# Nanobody mutations against a bacterial DUF5655 domain-containing protein

The target is a bacterial DUF5655 domain-containing protein: MKSETEQALNAFIEEWQDTSATNKKIFVHFKDYLNHKEGVLLDFIARPGLTYSLRGVHKAQKDKDLFVMVDVIEDATRWLSICFYGNMITDPEERGDFVPGGLLGEDAVCFDLEEQDDALVTYIETRLDEAWLNASSK

Starting nanobody, numbered sequentially along its chain: QGQLVESGGGLVQPGGSLRLSCADAGDKSVPYRLAWYRQAPGKERELVARIRILGRLEYADFVKGRFTISRDNAKSTLYLQMNSLKPEDTAMYYCARRVYGFIPIAYWGQGTRVTVSA

The predicted pose of the binder on its target:
């Protein structure tokens, strides 16, 4: 699932104009952050004009199709929504939204990045680590 | 034109008030979030106020207690009550519906113009 998916992801990144350069940089950052984690495979689903969905999948997962979804919402300015299954992470500072049924029909915690927020990016990285550890152990 | 229609904009003096309305006929059976954004000439669009999925209210810092976001579920209408208006509040105001679930998308209204000037 790598060749055509990887080409689509790279094409999307290349076509992304700098009108939202901060969000492009953050998207590439999360892509690279996930790609450096042990056992992670990336999947990408493009819905041109609507959403672009980058998905982190751990090879050990059997019951779930992913452990994180990093969505680009097509808008006047592109922005990011990062969703986790609610039982895979903690949200101690309550920075996310709890979304009943919000990730492939299951309860989710989602974080929206509409503008630059370095503190929130760092906070989400910790959530990524939690979800990755959860996914890697079963 | 989507399922979001704003109204209530207009010309108002500094210190005045306006109430914006947004008719939201979208599907209520999926999780969603509603918000007001604004865009002044030559500026990027910015969040004004938001109702989180479970009802918690969020306001941009520049609101400083002057605006109130609310929703009437029976009428499927989102409101923005704007008090103590200032010239810097002059902008096009948009309501937005962010849909969660299998295919997350955002819908925008056409906007309603607010002009605050003497």
């Amino acid at each position: 699932m790598k060749s055509e998916t990887e080409q689509a992801l790279n094409a999307f990144i290349e076509e992304w104009q700098d009108t939202s350069a901060t969000n492009k940089k953050i998207f590439v950052h999360f892509k690279d952050y996930l790609n450096h984690k042990e056992g992670v495979l990336l999947d990408f689903i493009a819905r041109p004009g609507l959403t672009y969905s980058l998905r982190g999948v751990h090879k050990a997962q059997k019951d779930k199709d992913l452990f994180v979804m990093v969505d680009v919402i097509e808008d006047a300015t592109r922005w990011l929504s990062i969703c986790f299954y609610g039982n895979m992470i903690t949200d101690p500072e309550e920075r996310g939204d709890f979304v009943p049924g919000g990730l492939l029909g299951e309860d989710a915690v989602c974080f929206d990045l509409e503008e630059q927020d370095d503190a929130l990016v760092t906070y989400i990285e910790t959530r990524l680590d939690e979800a990755w550890l959860n996914a890697s152990s079963k | 034109q989507g399922q979001l229609v704003e109204s209530g904009g207009g010309l108002v003096q500094p210190g005045g008030s306006l109430r914006l309305s947004c008719a939201d006929a979208g599907d209520k059976s999926v999780p969603y979030r509603l918000a007001w954004y604004r865009q002044a000439p030559g500026k990027e669009r910015e969040l004004v106020a938001r109702i989180r999925i479970l009802g918690r209210l969020e306001y941009a810092d520049f609101v400083k207690g002057r605006f109130t976001i609310s929703r009437d579920n029976a009428k499927s209408t989102l409101y923005l009550q704007m008090n103590s208006l200032k010239p810097e509040d002059t902008a096009m105001y948009y309501c937005a519906r962010r849909v969660y679930g299998f295919i997350p998308i955002a819908y925008w209204g056409q906007g309603t113009r607010v002009t605050v000037s003497a």

All structures and effects described here are a model's predictions, not experimental measurements.

## Glycine in place of Ile103

With glycine in place of Ile103 in CDR3, the mutant comes out behind the starting template in the prediction. Isoleucine rests against the target's Arg47, and without it the model cannot place the nanobody reliably. Glycine probably sacrifices packing and loosens the loop.

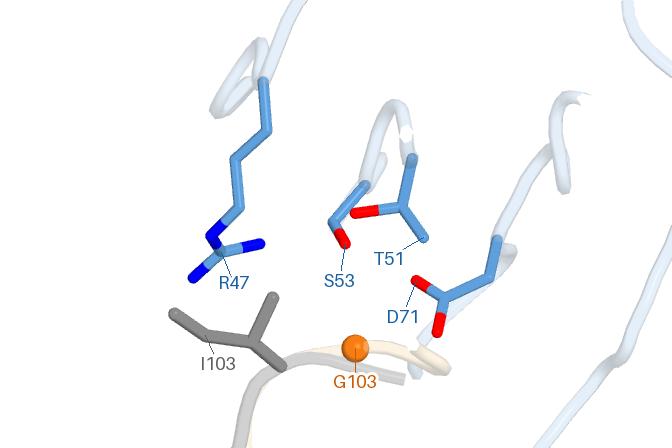
Glycine (orange) in place of Ile103 (gray), with target residues Arg47, Thr51 and Asp71 (blue). Dashes in these pictures mark polar contacts in a single prediction; the text counts only contacts that most of the models share.

## Asparagine in place of Arg98

Asparagine in place of Arg98 in CDR3 has a negative predicted effect. On the target's strands, arginine lies against Trp79, hydrogen-bonds to Ser81 and forms a salt bridge with Asp112. The mutant has no dependable binding geometry, plausibly because asparagine lacks both reach and charge.

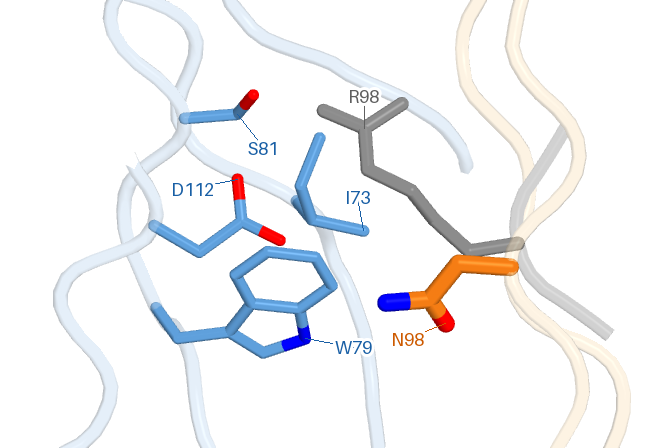
Asparagine in place of Arg98, with target Trp79, Ser81 and Asp112.

## Histidine in place of Arg98, leucine in place of Tyr100

Pairing histidine in place of Arg98 with leucine in place of Tyr100 gives a negative predicted effect. CDR3 gives up both the arginine and a ring that covers target Val99 and Cys110. The modelled complex becomes uncertain, and the blame cannot be apportioned.

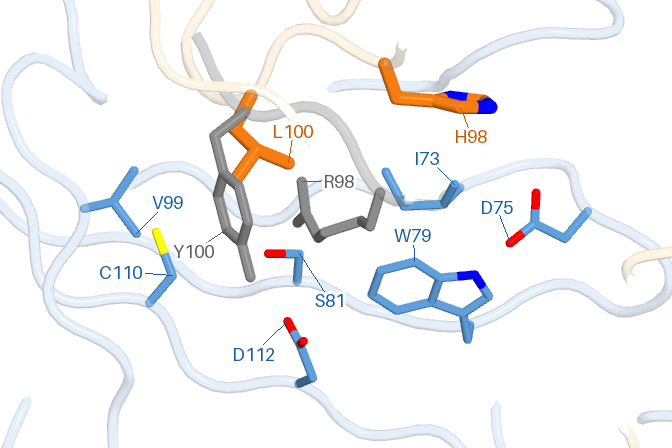
Histidine and leucine in place of Arg98 and Tyr100, with target Trp79, Val99, Cys110 and Asp112.

## Valine in place of Ile53

Valine in place of Ile53 in CDR2 comes out ahead in the prediction and joins the template. Isoleucine touches target Val99, whereas valine meets target Asp97.

The smaller side chain may let the nanobody settle differently. Its Arg56 gains a hydrogen bond to the target's Glu94 backbone, its Tyr100 gains one to target Asp97, and its Pro104 reaches target Thr51. In exchange, target Asp75 loses its salt bridge with nanobody Arg45 and its packing with nanobody Trp108, while nanobody Ile105 leaves target Leu50.

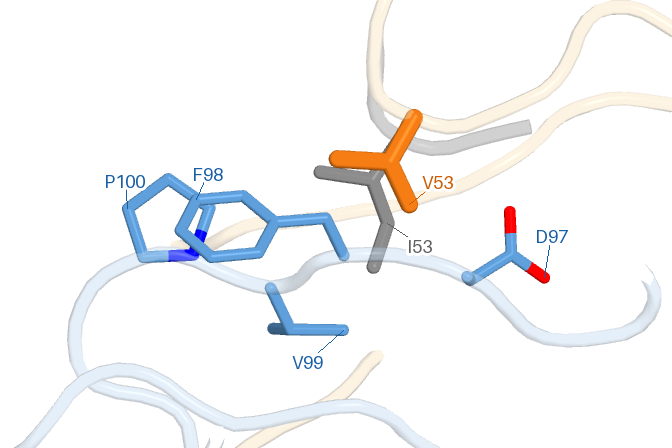
Valine in place of Ile53, with target Asp97 and Val99.

## Tyrosine in place of Arg56

For tyrosine in place of Arg56 in CDR2, the predicted effect is negative. Arginine holds target Glu94 by both its backbone and its charged side chain. A rigid, neutral ring seems a poor substitute, and no convincing complex emerges.

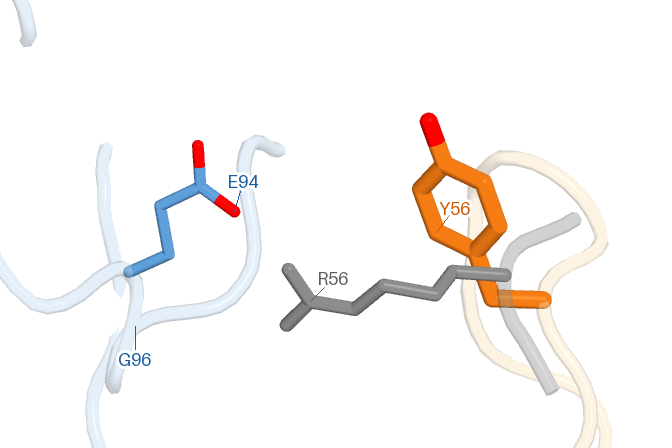
Tyrosine in place of Arg56, with target Glu94 and Gly96.

## Serine in place of Gly101

Serine in place of Gly101 in CDR3 comes out behind in the prediction. Glycine only grazes target Gly102, yet the mutant cannot be positioned with confidence. The contacts leave this unexplained, though the loop may need glycine's small size or backbone freedom.

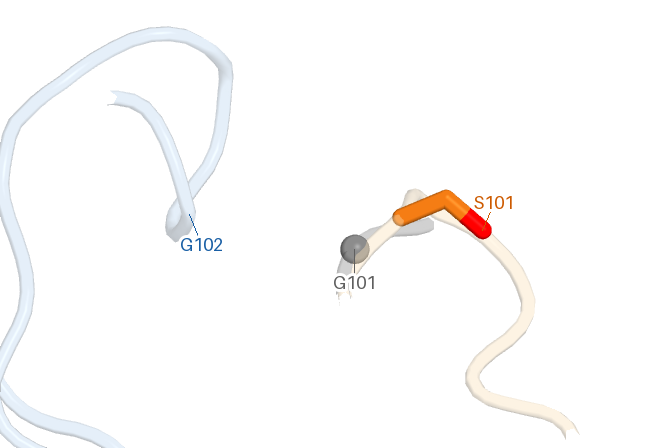
Serine in place of Gly101, with target Gly102.

## Leucine in place of Arg33, asparagine in place of Arg52

With leucine in place of Arg33 in CDR1 and asparagine in place of Arg52 in CDR2, the predicted effect is negative. The first arginine pairs with target Asp97, Asp112 and Glu114, the second with Asp97. Removing both charges from this acidic surface leaves the binding mode uncertain, and each mutation's share is unknown.

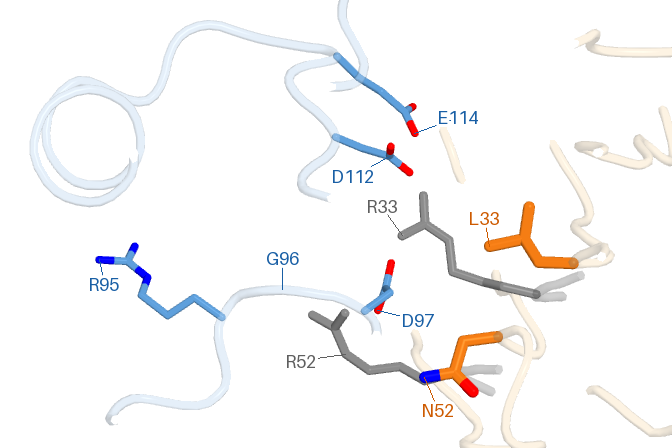
Leucine and asparagine in place of Arg33 and Arg52, with target Asp97, Asp112 and Glu114.

## Aspartate in place of Ile103

Aspartate in place of Ile103 comes out about level in the prediction, so isoleucine stays. In this template it touches target Leu50. Aspartate instead forms a salt bridge with target Arg47, which also gains a hydrogen bond to the nanobody's Phe102 backbone. Unlike glycine, aspartate apparently repays the lost packing with polar contacts.

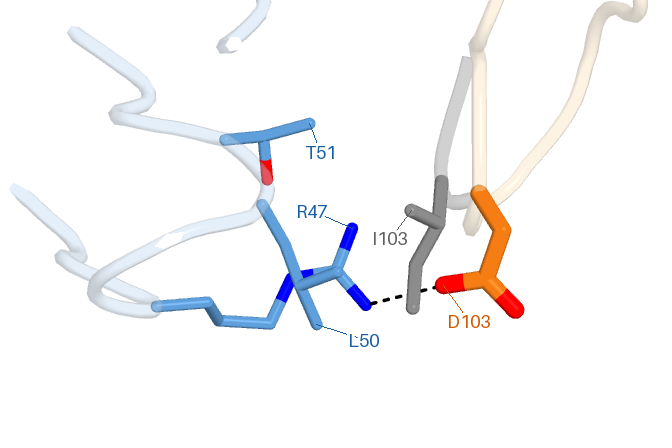
Aspartate in place of Ile103, with target Arg47 and Leu50.

## Phenylalanine in place of Arg52

Phenylalanine in place of Arg52 has a large positive predicted effect, and this mutant becomes the template. The ring keeps arginine's packing against target Asp97 without the salt bridge. Nanobody Arg33 also loses its bridge to that aspartate, while nanobody Arg56 trades its bridge with target Glu94 for a hydrogen bond to the target's Gly96 backbone. A broad, flat side chain may matter more here than charge pairing, which often yields little on a water-exposed surface.

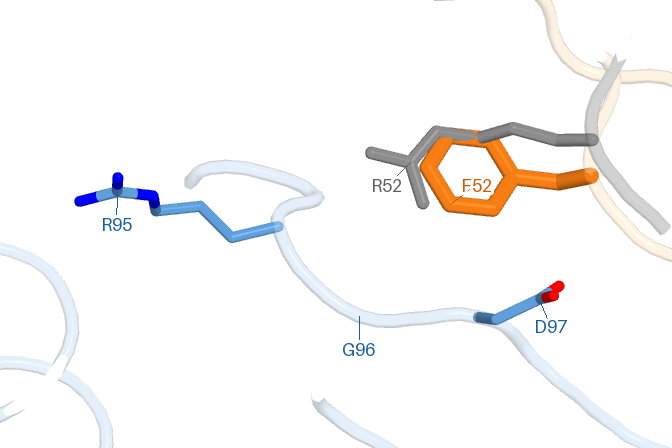
Phenylalanine in place of Arg52, with target Gly96 and Asp97.

## Glutamine in place of Leu54, serine in place of Ala106

The mutant with glutamine in place of Leu54 in CDR2 and serine in place of Ala106 in CDR3 comes out far behind in the prediction. Glutamine still meets target Phe98 and Pro100, and serine, like alanine, only skims target Asp75 and Trp79. Nanobody Tyr100 and Phe102 lose their packing against target Asp97 and Arg47, respectively. A polar amide may suit leucine's hydrophobic patch poorly, but neither mutation is tested alone.

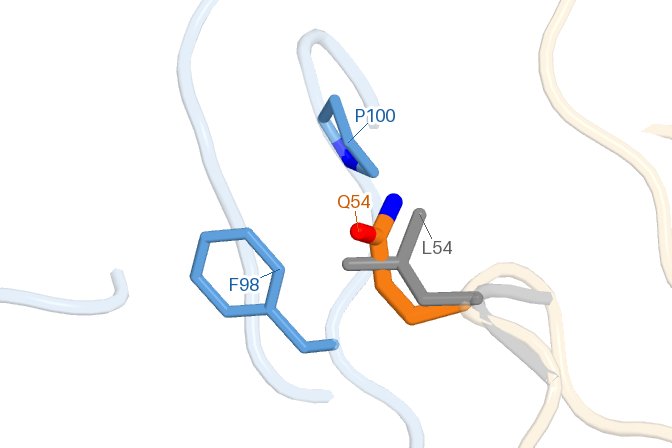
Glutamine in place of Leu54, with target Phe98 and Pro100.

## Glycine in place of Phe52

The predicted effect of glycine in place of Phe52 is strongly negative. Glycine makes no lasting contact, neighbouring Val53 loses its packing and backbone hydrogen bond with target Asp97, and nanobody Arg56 no longer leans on target Glu94. New contacts, including salt bridges from nanobody Arg33 and Arg56 to target Asp97, fail to compensate. The ring probably supports the surrounding loop.

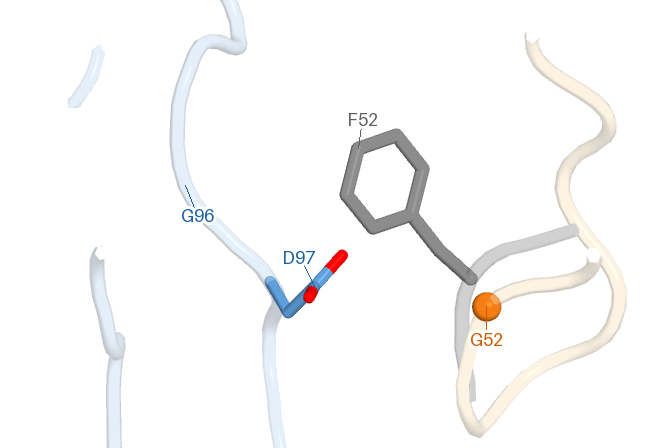
Glycine in place of Phe52, with target Gly96 and Asp97.

## Aspartate in place of Phe102, lysine in place of Ile105

Together, aspartate in place of Phe102 and lysine in place of Ile105 come out ahead in the prediction, and both CDR3 mutations enter the template. Phenylalanine's packing against target Arg47 gives way to a hydrogen bond through aspartate's backbone. Lysine, like isoleucine, scarcely reaches target Ile73. A negative charge near that arginine may help, but the gain belongs to the pair.

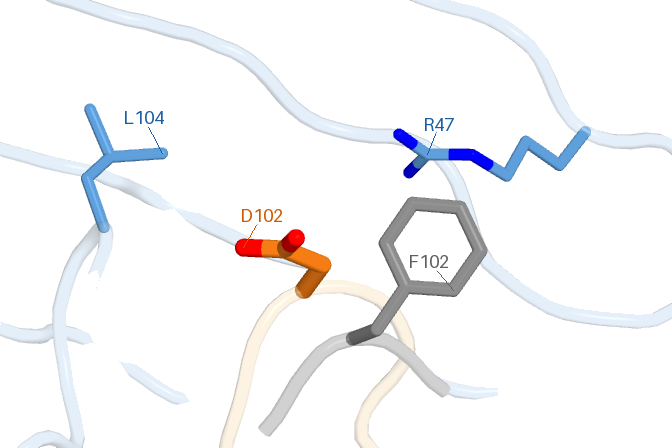
Aspartate in place of Phe102, with target Arg47 and Leu104.

## Glutamine in place of Phe52

Glutamine in place of Phe52 has a negative predicted effect. It still lies against target Asp97 and even adds a hydrogen bond. However, nanobody Val53 loses its hold on that aspartate, and nanobody Arg56 its packing against target Glu94. The local gain seems smaller than the cost to the neighbours.

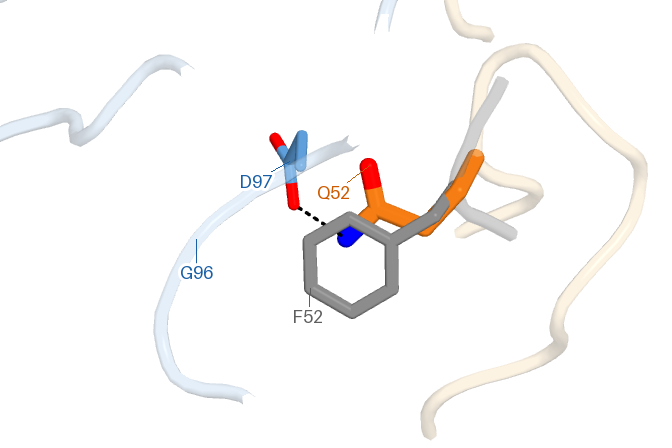
Glutamine in place of Phe52, with target Gly96 and Asp97.

## Histidine in place of Val53 and Arg56

With histidine in place of both Val53 and Arg56, the mutant comes out far behind in the prediction. Position 53 keeps its backbone hydrogen bond but no longer packs against target Asp97 and Val99. Position 56 loses its bonds to the target backbone at Glu94 and Gly96. Histidine may be too bulky at one site and too short at the other, though the effects are not separated.

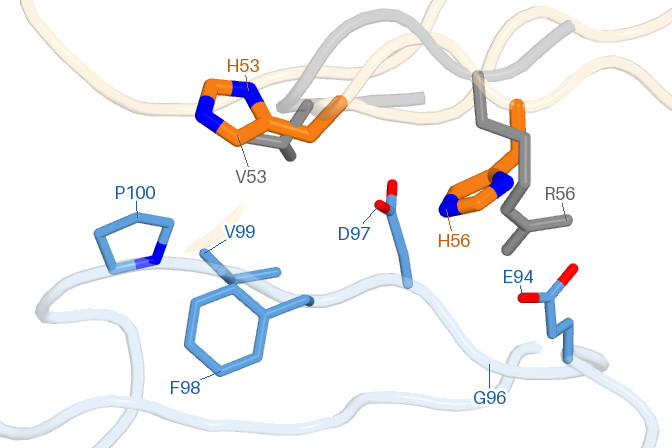
Histidine in place of Val53 and Arg56, with target Glu94, Gly96, Asp97 and Val99.

## Serine in place of Phe52

For serine in place of Phe52, the predicted effect is negative. Serine hardly reaches target Asp97, and nanobody Val53 and Arg56 lose the same contacts as with glycine or glutamine. This pattern again suggests that the ring braces CDR2.

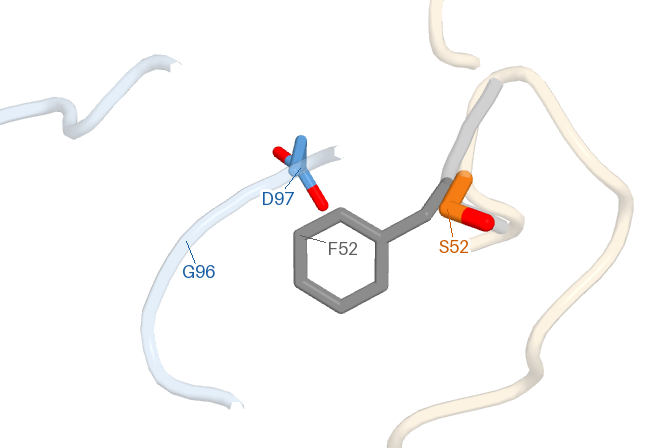
Serine in place of Phe52, with target Gly96 and Asp97.

## Lysine in place of Arg56, leucine in place of Pro104

Combining lysine in place of Arg56 with leucine in place of Pro104 has a large negative predicted effect. Lysine keeps the bond to the target's Glu94 backbone but not to Gly96. In CDR3, proline fits against target Thr51, Asp71 and Ile73, whereas leucine meets only Ile73, and nanobody Asp102 loses its bond to target Arg47. Arginine's branched tip and proline's rigidity could both matter.

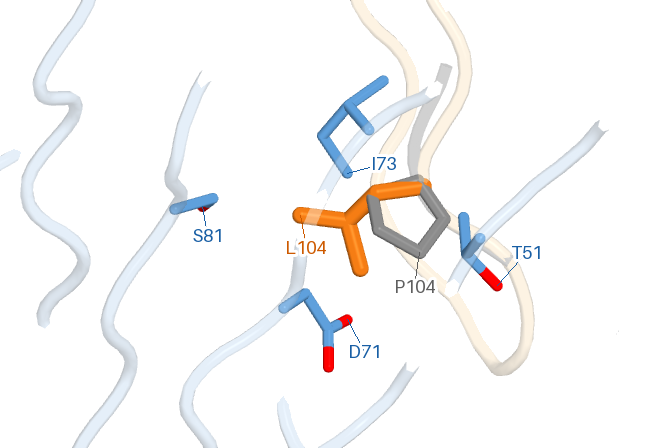
Leucine in place of Pro104, with target Thr51, Asp71 and Ile73.

## Phenylalanine in place of Tyr100

Phenylalanine in place of Tyr100 has a roughly neutral predicted effect, and the template keeps tyrosine. The ring still covers target Asp97, Val99 and Cys110, but the hydrogen bond to Asp97 disappears. Nanobody Arg33 shifts a salt bridge from target Glu114 to Asp97, perhaps offsetting the missing hydroxyl.

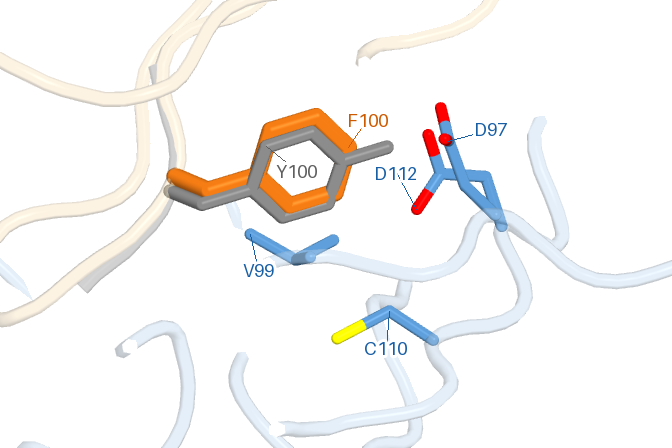
Phenylalanine in place of Tyr100, with target Asp97, Val99 and Cys110.

## The final template and what the target wants

The best design carries phenylalanine in place of Arg52, valine in place of Ile53, aspartate in place of Phe102 and lysine in place of Ile105. It comes out far ahead of the start in the prediction, with a confidently modelled interface.

Final sequence: QGQLVESGGGLVQPGGSLRLSCADAGDKSVPYRLAWYRQAPGKERELVARIFVLGRLEYADFVKGRFTISRDNAKSTLYLQMNSLKPEDTAMYYCARRVYGDIPKAYWGQGTRVTVSA

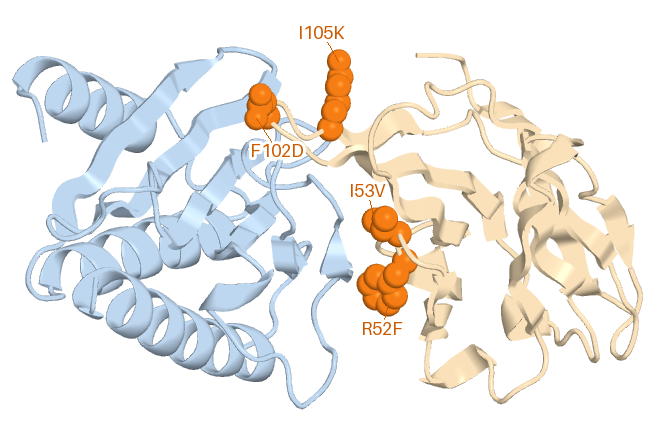
The final complex, with the target pale blue, the nanobody pale orange and side chains that differ from the start as orange spheres.

The predictions favor arginines at nanobody positions 33, 50 and 98, facing the target's acidic Asp112 and Glu114, although only position 98 is probed alone. Along the target stretch from Glu94 to Pro100, they favor a CDR2 with an aromatic ring at 52, a compact valine at 53, probably a hydrophobic residue at 54, and arginine at 56 to bond with the backbone.

In CDR3, they favor keeping a ring at 100, glycine at 101 and probably proline at 104, with aspartate at 102 and lysine at 105 as a pair. Position 103 accepts either isoleucine or aspartate beside target Arg47.

The predictions argue against glycine at nanobody position 103, against replacing its Arg56 or Arg98, and against small or polar side chains at 52. There, phenylalanine is preferred even to an arginine that pairs with the target's Asp97.